# A two-helix minibinder against a putative polyketide cyclase

The target is a putative polyketide cyclase from Streptomyces, or possibly one domain of it.

Target sequence: MYQNLIVARMDPAEADSVAKIFAESDASDLPHRIGVSRRTLWRFHDLYFHLVEGEEDITPNLYRARSHPLYEDIHVKLARHIRPYDPAWSEPKDAMASPFYTWENRR

Starting binder, 77 residues: NKEDFSGLSKEERRKRYIKILKDELKKLIKHIIEIIKEIIQNKENGASEEEIEELIKELKLYIKTFKNVVELLKEAQ

Here is the predicted structure of the unmutated complex.
């Protein structure tokens, strides 16, 4: 299971609006196109954490999906609520956290 | 500190959002034009009815998204 953790800024009061936006998009074909198996959203103060899990690294499919109308639809809807953590942000990878430790209990 | 939530004022957030919407409209128009050209070219090249219908479905999704972004832009302005 591959994981991508996206970090950004969000007013915590807007979490329900963001959840509704994702619920609508997740009912479409978009998660299949990107290869999303699981999506989890967390808030903490003004921080937004978005964990995406898939059978493979979703990054190549995410970049291909950027021109798809389903992606553009959710992108503009989220842009009212989610802002880059770093103002220098220019592309999806700029918001992705780097893992630096992993442990698995195989039993 | 509520001003530091985004580092931007309400007016600056609105202007940034409008810019995002305008940029998305430009991309959508480009994609719509490209799909229309693809449909025309595929018809001239003898593509199947099924291949053309898939392109038309995609065009309809772009048009729907374009209309949605136009409405968001009107609301934000």
């Amino acid at each position: 299971m591959y994981q991508n953790l996206i970090v950004a800024r969000m007013d915590p009061a807007e979490a329900d609006s963001v959840a509704k936006i994702f619920a609508e998009s997740d009912a479409s074909d978009l998660p299949h196109r990107i290869g999303v198996s699981r999506r989890t959203l967390w808030r903490f103060h003004d921080l937004y954490f978005h964990l995406v899990e898939g059978e493979e690294d979703i990054t190549p499919n995410l970049y291909r999906a950027r021109s798809h109308p389903l992606y553009e639809d959710i992108h503009v809807k989220l842009a009212r609520h989610i802002r880059p953590y770093d103002p220098a942000w220019s592309e999806p990878k700029d918001a992705m956290a780097s893992p630096f430790y992993t442990w698995e209990n195989r039993r | 500190n509520k001003e530091d939530f985004s580092g931007l004022s309400k007016e600056e957030r609105r202007k940034r959002y409008i810019k995002i919407l305008k940029d998305e409209l430009k991309k959508l128009i480009k994609h719509i034009i490209e799909i229309i050209k693809e449909i025309i070219q595929n018809k001239e090249n003898g593509a199947s009815e099924e291949e053309i219908e898939e392109l038309i479905k995609e065009l309809k999704l772009y048009i729907k998204t374009f209309k949605n972004v136009v409405e968001l832009l009107k609301e934000a302005q």

The site is a mostly helical stretch of the target from Ser67 to Arg80, with Arg83 in a loop and Arg9 on a strand. All structures and binding effects described here come from computation, not experiment.

Each trial mutates the parent, the best binder so far, which is replaced only where stated. The starting binder has no reliably predicted placement on the target.

## The N-terminal loop and helix 1

Trial 1 introduces Ser6→Thr + Glu24→Tyr, and predicted binding is worse than the parent's. The loop gains a methyl group and helix 1 trades an acid for a ring, but the binder's placement stays uncertain.

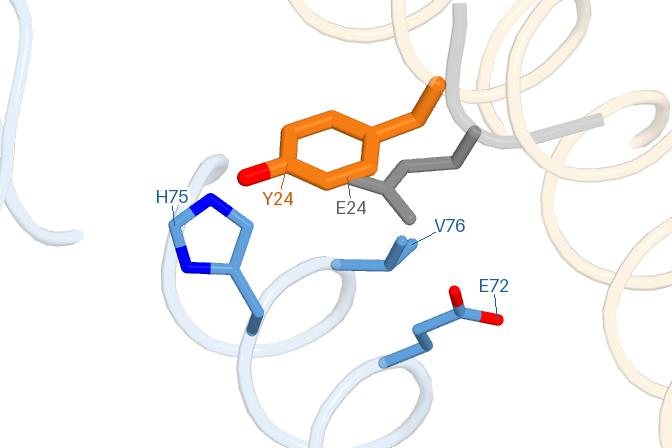
Glu24→Tyr near target Glu72, His75 and Val76, with the old side chain gray, the new one orange and target residues blue. Throughout, dashed lines are the polar contacts of just the one model drawn; a bond that most other predictions lack is treated as absent in the text.

In trial 2, the Tyr17→Ile + Leu28→Ala variant is predicted to bind less tightly than the parent. Both helix 1 side chains shrink, though without a dependable complex no lost contact can be blamed.

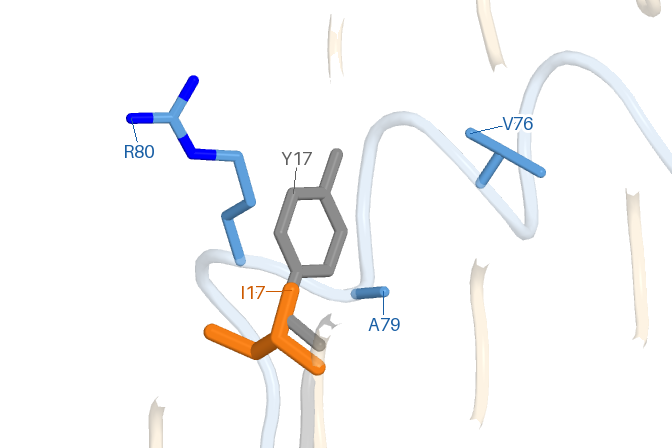
Tyr17→Ile near target Val76, Ala79 and Arg80.

Trial 3 sets Phe5→Pro + Tyr17→Asp against the parent, and the variant is expected to bind more weakly. Aromatic rings give way to a rigid proline and an acid, and the orientation remains unresolved.

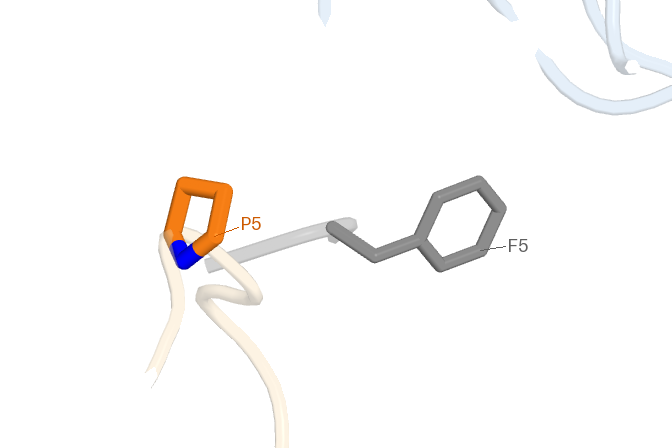
Phe5→Pro, with the old binder overlaid on the new pose and no target residue close enough to draw.

After Phe5→Leu + Glu24→Leu + Leu61→Glu in trial 4, computed binding is poorer than the parent's. In effect, a negative charge moves from helix 1 to helix 2, with no trustworthy contacts to explain the result.

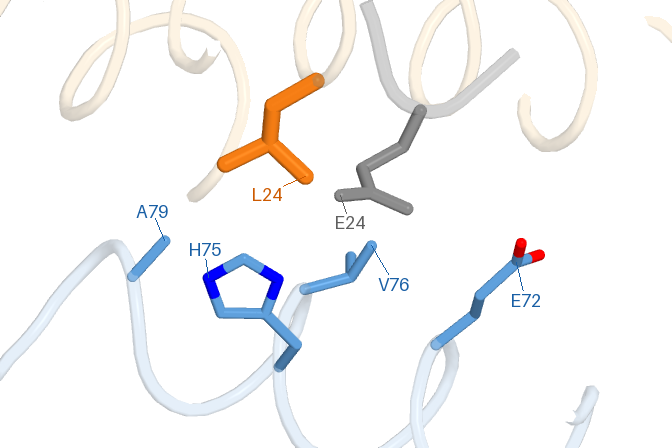
Glu24→Leu near target Glu72, His75, Val76 and Ala79.

The Phe5→Trp + Lys27→Glu + Leu28→Trp variant of trial 5 forms a looser predicted complex than the parent. Adding bulky rings and reversing a charge on helix 1 still leaves the binder without a defined seat.

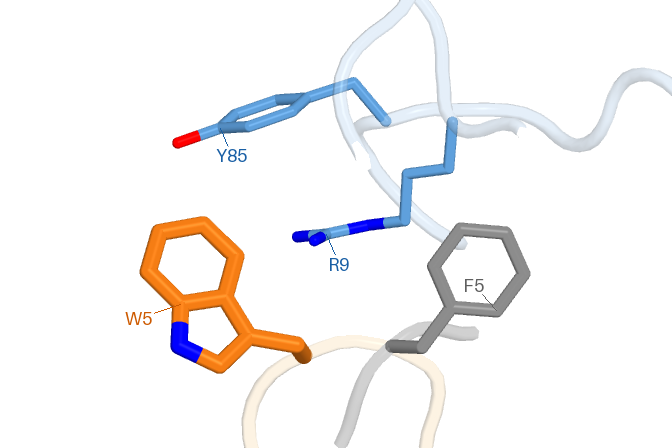
Phe5→Trp near target Arg9 and Tyr85, with the old binder overlaid on the new pose.

Trial 6 compares Leu8→Asp + Glu24→Lys + Leu61→Asn with the parent, and predicted binding is weaker. Position 24 turns positive while the loop and helix 2 each lose a leucine. The placement is too uncertain to separate these effects.

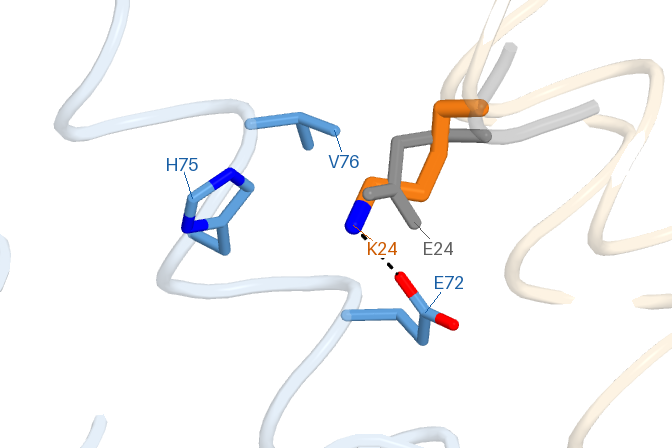
Glu24→Lys near target Glu72, His75 and Val76.

With Asp4→Ser + Leu28→Ile in trial 7, predicted binding is about on par with the parent's. Neither the neutralized loop residue nor the leucine isomer brings a credible docking arrangement.

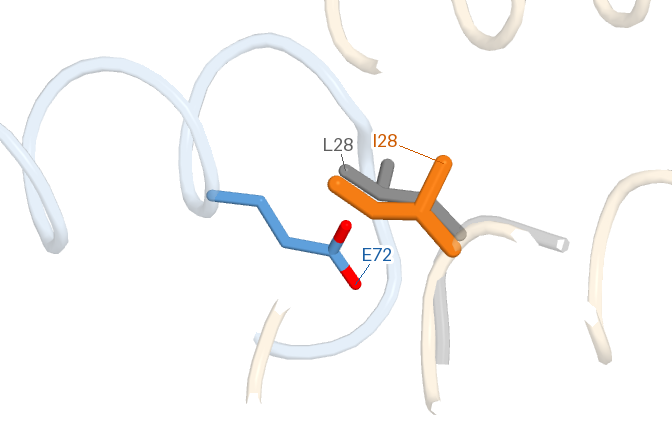
Leu28→Ile near target Glu72.

## Helix 2 around positions 61 and 62

In trial 8, the Ile35→Thr + Tyr62→Trp variant is predicted to bind more tightly than the parent, and it becomes the new parent. A defined complex now appears, with Trp62 resting against target Ser67, His68, Pro69 and Glu72. Thr35, on helix 1, makes no consistent target contact. The broad indole, well suited to covering a proline ring, is the likelier cause, although the mutations are not tested separately.

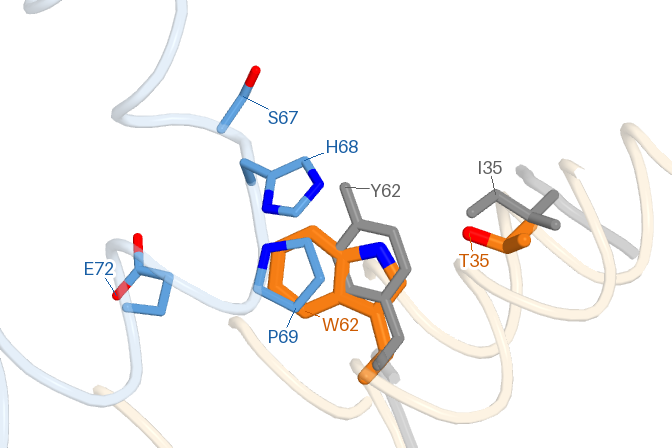
Tyr62→Trp + Ile35→Thr, with target Ser67, His68, Pro69 and Glu72.

Trial 9 tests Glu58→Gln + Leu61→Ser against this parent, and the variant is expected to bind more weakly. Position 58 only grazes target Pro69 in either form. Leu61 covers target Pro69 and Leu70, whereas serine reaches only the proline, so lost hydrophobic contact plausibly explains the decline.

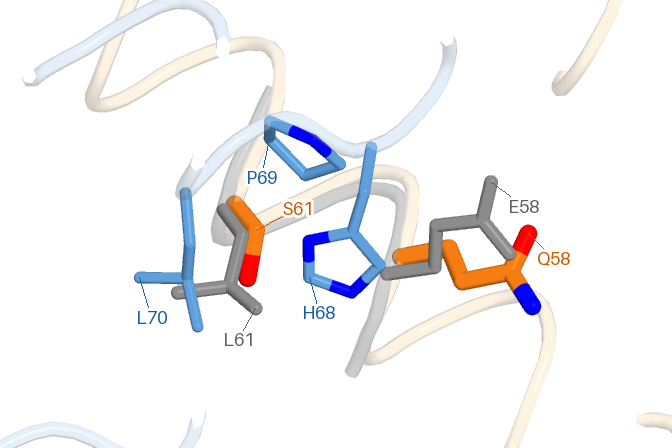
Leu61→Ser + Glu58→Gln, with target His68, Pro69 and Leu70.

## The paired helices along the site

After Phe5→Ala + Ile20→Phe + Glu24→Arg in trial 10, predicted binding is far better than the parent's, and all three mutations are carried forward. Glu24 places like charge beside target Glu72, whereas Arg24 forms a salt bridge with it and still lies against target Val76. Phe20 extends the isoleucine's contact with target Ala79 to Val76, and binder Leu28 now meets target Glu72.

The loop gives up the contacts of Phe5 with target Asp11, Pro12, His45 and Asp46, with Ala5 just brushing target Arg9. Binder Arg13 also loses its salt bridge to target Glu14. Better charge pairing and packing on helix 1 probably outweigh these losses, but no mutation can take sole credit. Positive charge at 24 is no guarantee, as the lysine variant of trial 6 shows.

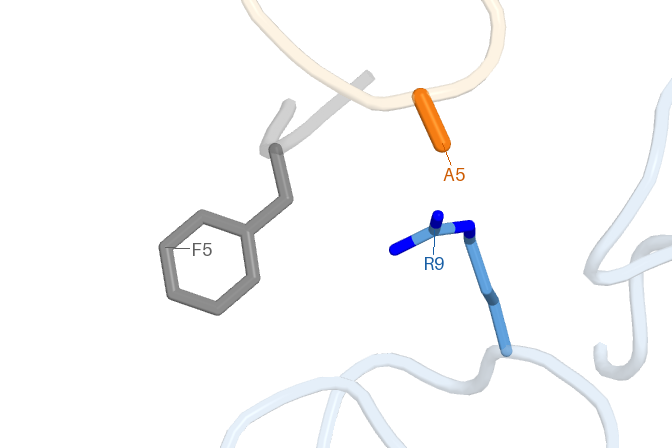
Phe5→Ala near target Arg9, with the old binder overlaid on the new pose.

The Tyr17→Trp + Glu58→Ala variant of trial 11 binds less tightly than the parent in the model. Tryptophan keeps the contacts with target Ala79 and Arg80 but lacks the tyrosine's hydrogen bond to the backbone of target Val76. Position 58 stays peripheral. Binder Thr65 switches its hydrogen bond from the target's Pro69 backbone to Asp73, and binder Asn68 loses its bond to that aspartate. The missing hydroxyl and these shifts may both matter.

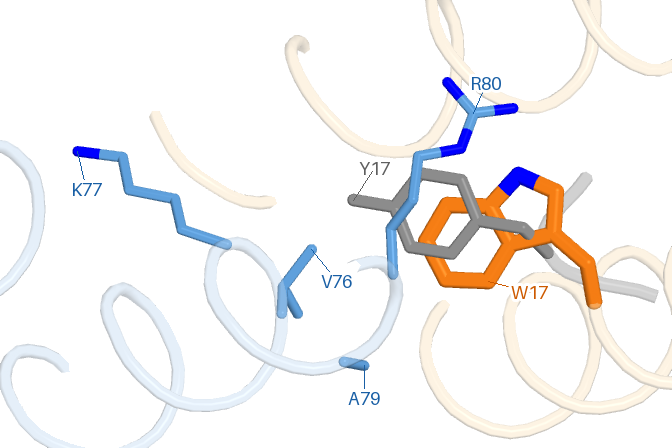
Tyr17→Trp near target Val76, Lys77, Ala79 and Arg80.

Trial 12 sets Arg24→Glu + Trp62→Asn against the parent, and predicted binding is far weaker. Repulsion replaces the salt bridge to target Glu72, and Asn62 retains only Pro69 of the target surface under the indole. Both losses probably count, and new contacts elsewhere, including a salt bridge from binder Glu75 to target Arg80, do not compensate.

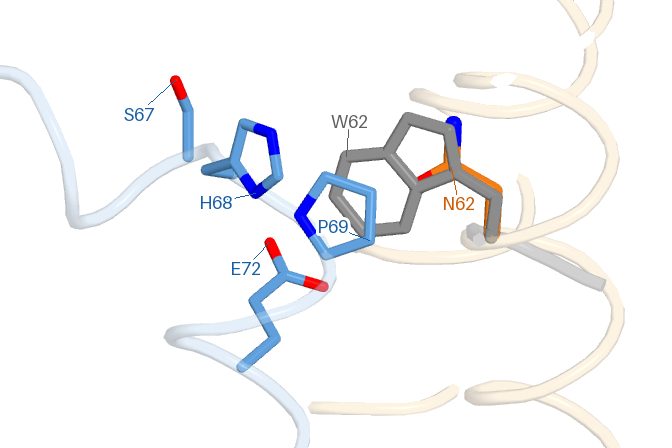
Trp62→Asn near target Ser67, His68, Pro69 and Glu72.

With Asp4→Ser + Val69→Phe in trial 13, computed binding is far worse than the parent's. The loop loses only a glancing contact with target Arg83. On helix 2, the valine touches target Val76, while phenylalanine also reaches target Glu72 and Asp73, and binder Thr65 loses contact with Glu72. The ring may crowd this acidic patch, so touching more residues need not help.

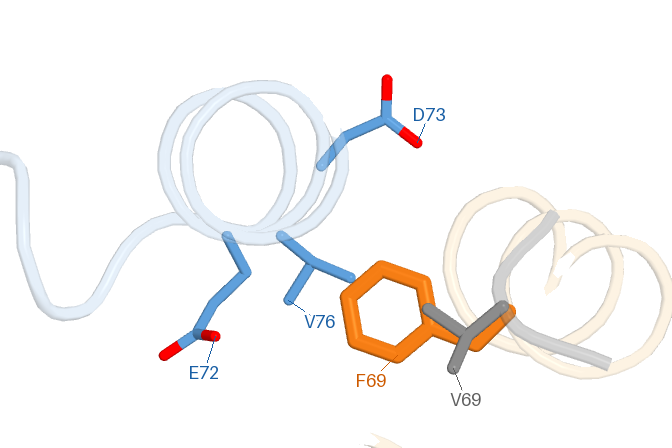
Val69→Phe near target Glu72, Asp73 and Val76.

In trial 14, the Tyr17→Leu + Leu61→Val variant is predicted to bind less tightly than the parent. Leu17 lies against target Ala79 and Arg80, and Val61 still meets target Pro69 and Leu70. The hydrogen bond from position 17 disappears, however, and binder Thr65 again changes partners. As with tryptophan, packing alone seems an incomplete substitute for tyrosine, though the shorter valine may contribute.

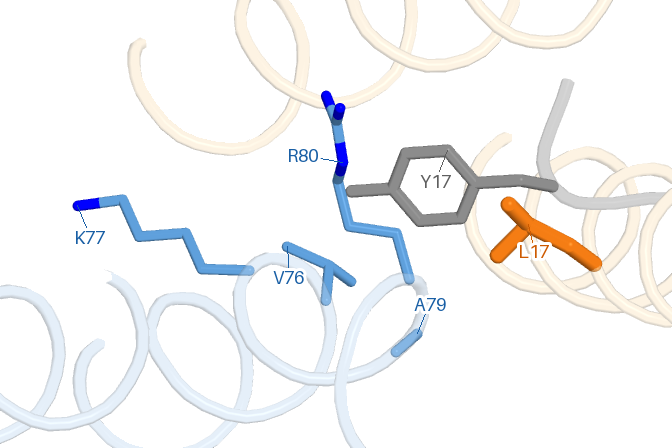
Tyr17→Leu near target Val76, Lys77, Ala79 and Arg80.

Trial 15 compares Arg13→His + Leu61→Val with the parent, and the variant is expected to bind far more weakly. On helix 1, histidine replaces a like-charge approach to target Arg83 with a hydrogen bond and packing, while Val61 keeps the leucine's partners. These contacts do not explain the drop. Since trial 14 shares Val61, His13 appears costlier than Leu17.

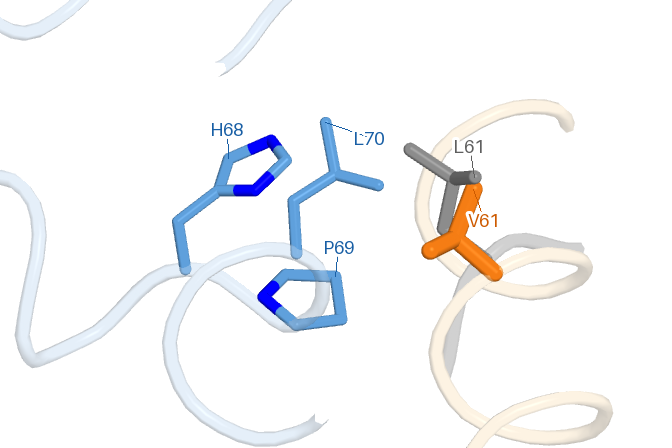
Leu61→Val near target His68, Pro69 and Leu70.

After Phe20→Asn + Arg24→Ala in trial 16, predicted binding falls far below the parent's. Asn20 makes no lasting target contact, Ala24 cannot form the salt bridge, and binder Tyr17 loses its hydrogen bond. Small side chains apparently leave too little of helix 1 against target Glu72, Val76 and Ala79.

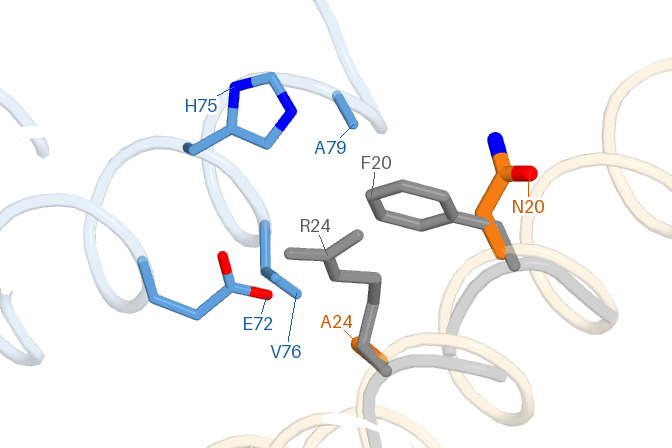
Arg24→Ala + Phe20→Asn, with target Glu72, His75, Val76 and Ala79.

The Ser6→Phe + Tyr17→Asn + Ala76→Val variant of trial 17 is modelled as binding far less tightly than the parent. Phe6 gives the loop new contacts with target Pro84 and Pro87, and binder position 76, on helix 2, remains at the fringe of target Arg80. Asn17 loses the backbone hydrogen bond and scarcely reaches target Ala79 and Arg80. Losing both roles of the tyrosine is the most plausible cause.

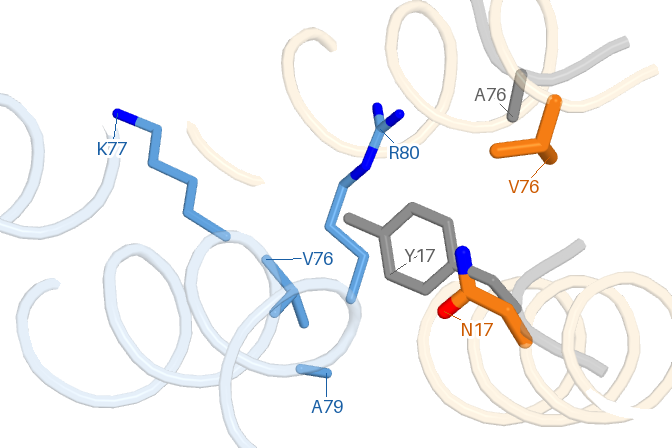
Tyr17→Asn + Ala76→Val, with target Val76, Lys77, Ala79 and Arg80.

Trial 18 sets Phe20→Thr + Leu21→Glu + Arg24→Ala against the parent, and predicted binding is far weaker. Thr20 keeps target Ala79 but loses Val76, while the Arg24 salt bridge and Tyr17 hydrogen bond vanish. Glu21, replacing a leucine that skims target Val76, pairs with target Arg80, as does binder Glu75, and binder Lys27 pairs with target Glu72. These ion pairs seem unable to replace the lost contacts around target Val76.

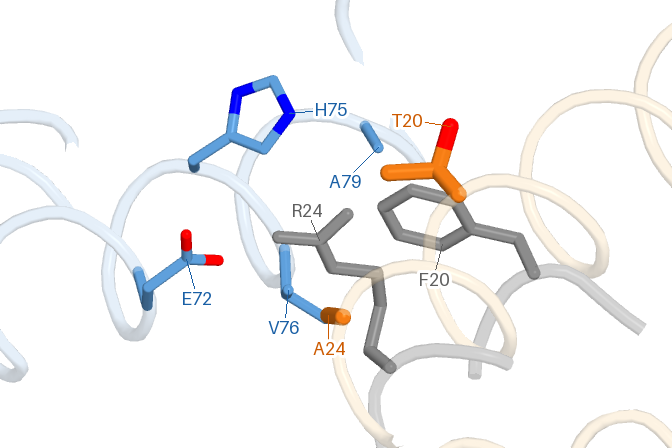
Phe20→Thr + Arg24→Ala, with target Glu72, His75, Val76 and Ala79.

## The assembled interface

The best design comes from trial 10 and carries Phe5→Ala + Ile20→Phe + Glu24→Arg + Ile35→Thr + Tyr62→Trp. Its interface is modelled with confidence, and its predicted binding is far better than the starting binder's.

Final sequence: NKEDASGLSKEERRKRYIKFLKDRLKKLIKHIIETIKEIIQNKENGASEEEIEELIKELKLWIKTFKNVVELLKEAQ

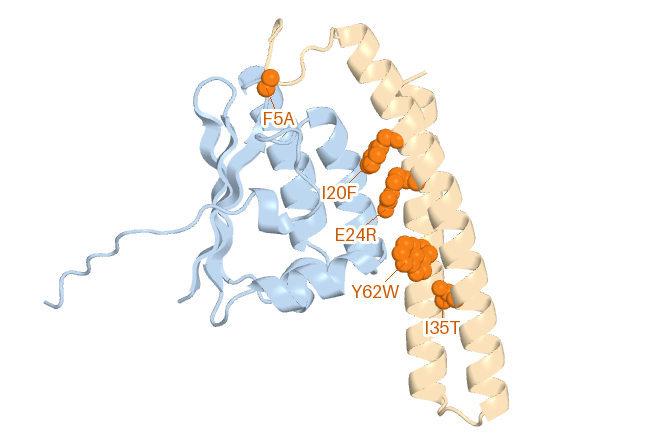
The final complex, with the target pale blue, the binder pale orange and side chains that differ from the start as orange spheres.

Because the mutations come in groups, preferences at single positions are inferences. On helix 1, the predictions favor a large hydrophobic side chain, Phe20, over target Val76 and Ala79, and a long cation, Arg24, opposite target Glu72. Tyr17 supplies both packing against target Ala79 and Arg80 and a hydroxyl for the Val76 backbone.

On helix 2, they favor a broad aromatic, Trp62, over target Ser67 to Pro69, with Leu61 covering target Pro69 and Leu70 and a compact Val69 against target Val76. Binder Thr65 and Asn68 hydrogen-bond to the target's Pro69 backbone and Asp73, respectively, and binder Leu72 rests on target Lys77, though these three are never varied.

The predictions argue against an acid at binder position 24, small or polar replacements at 17, 20, 61 and 62, a bulky ring at 69 and histidine at 13. Above all, they disfavor giving up contacts around target Pro69, Glu72 and Val76 for new ones at the edges of the site.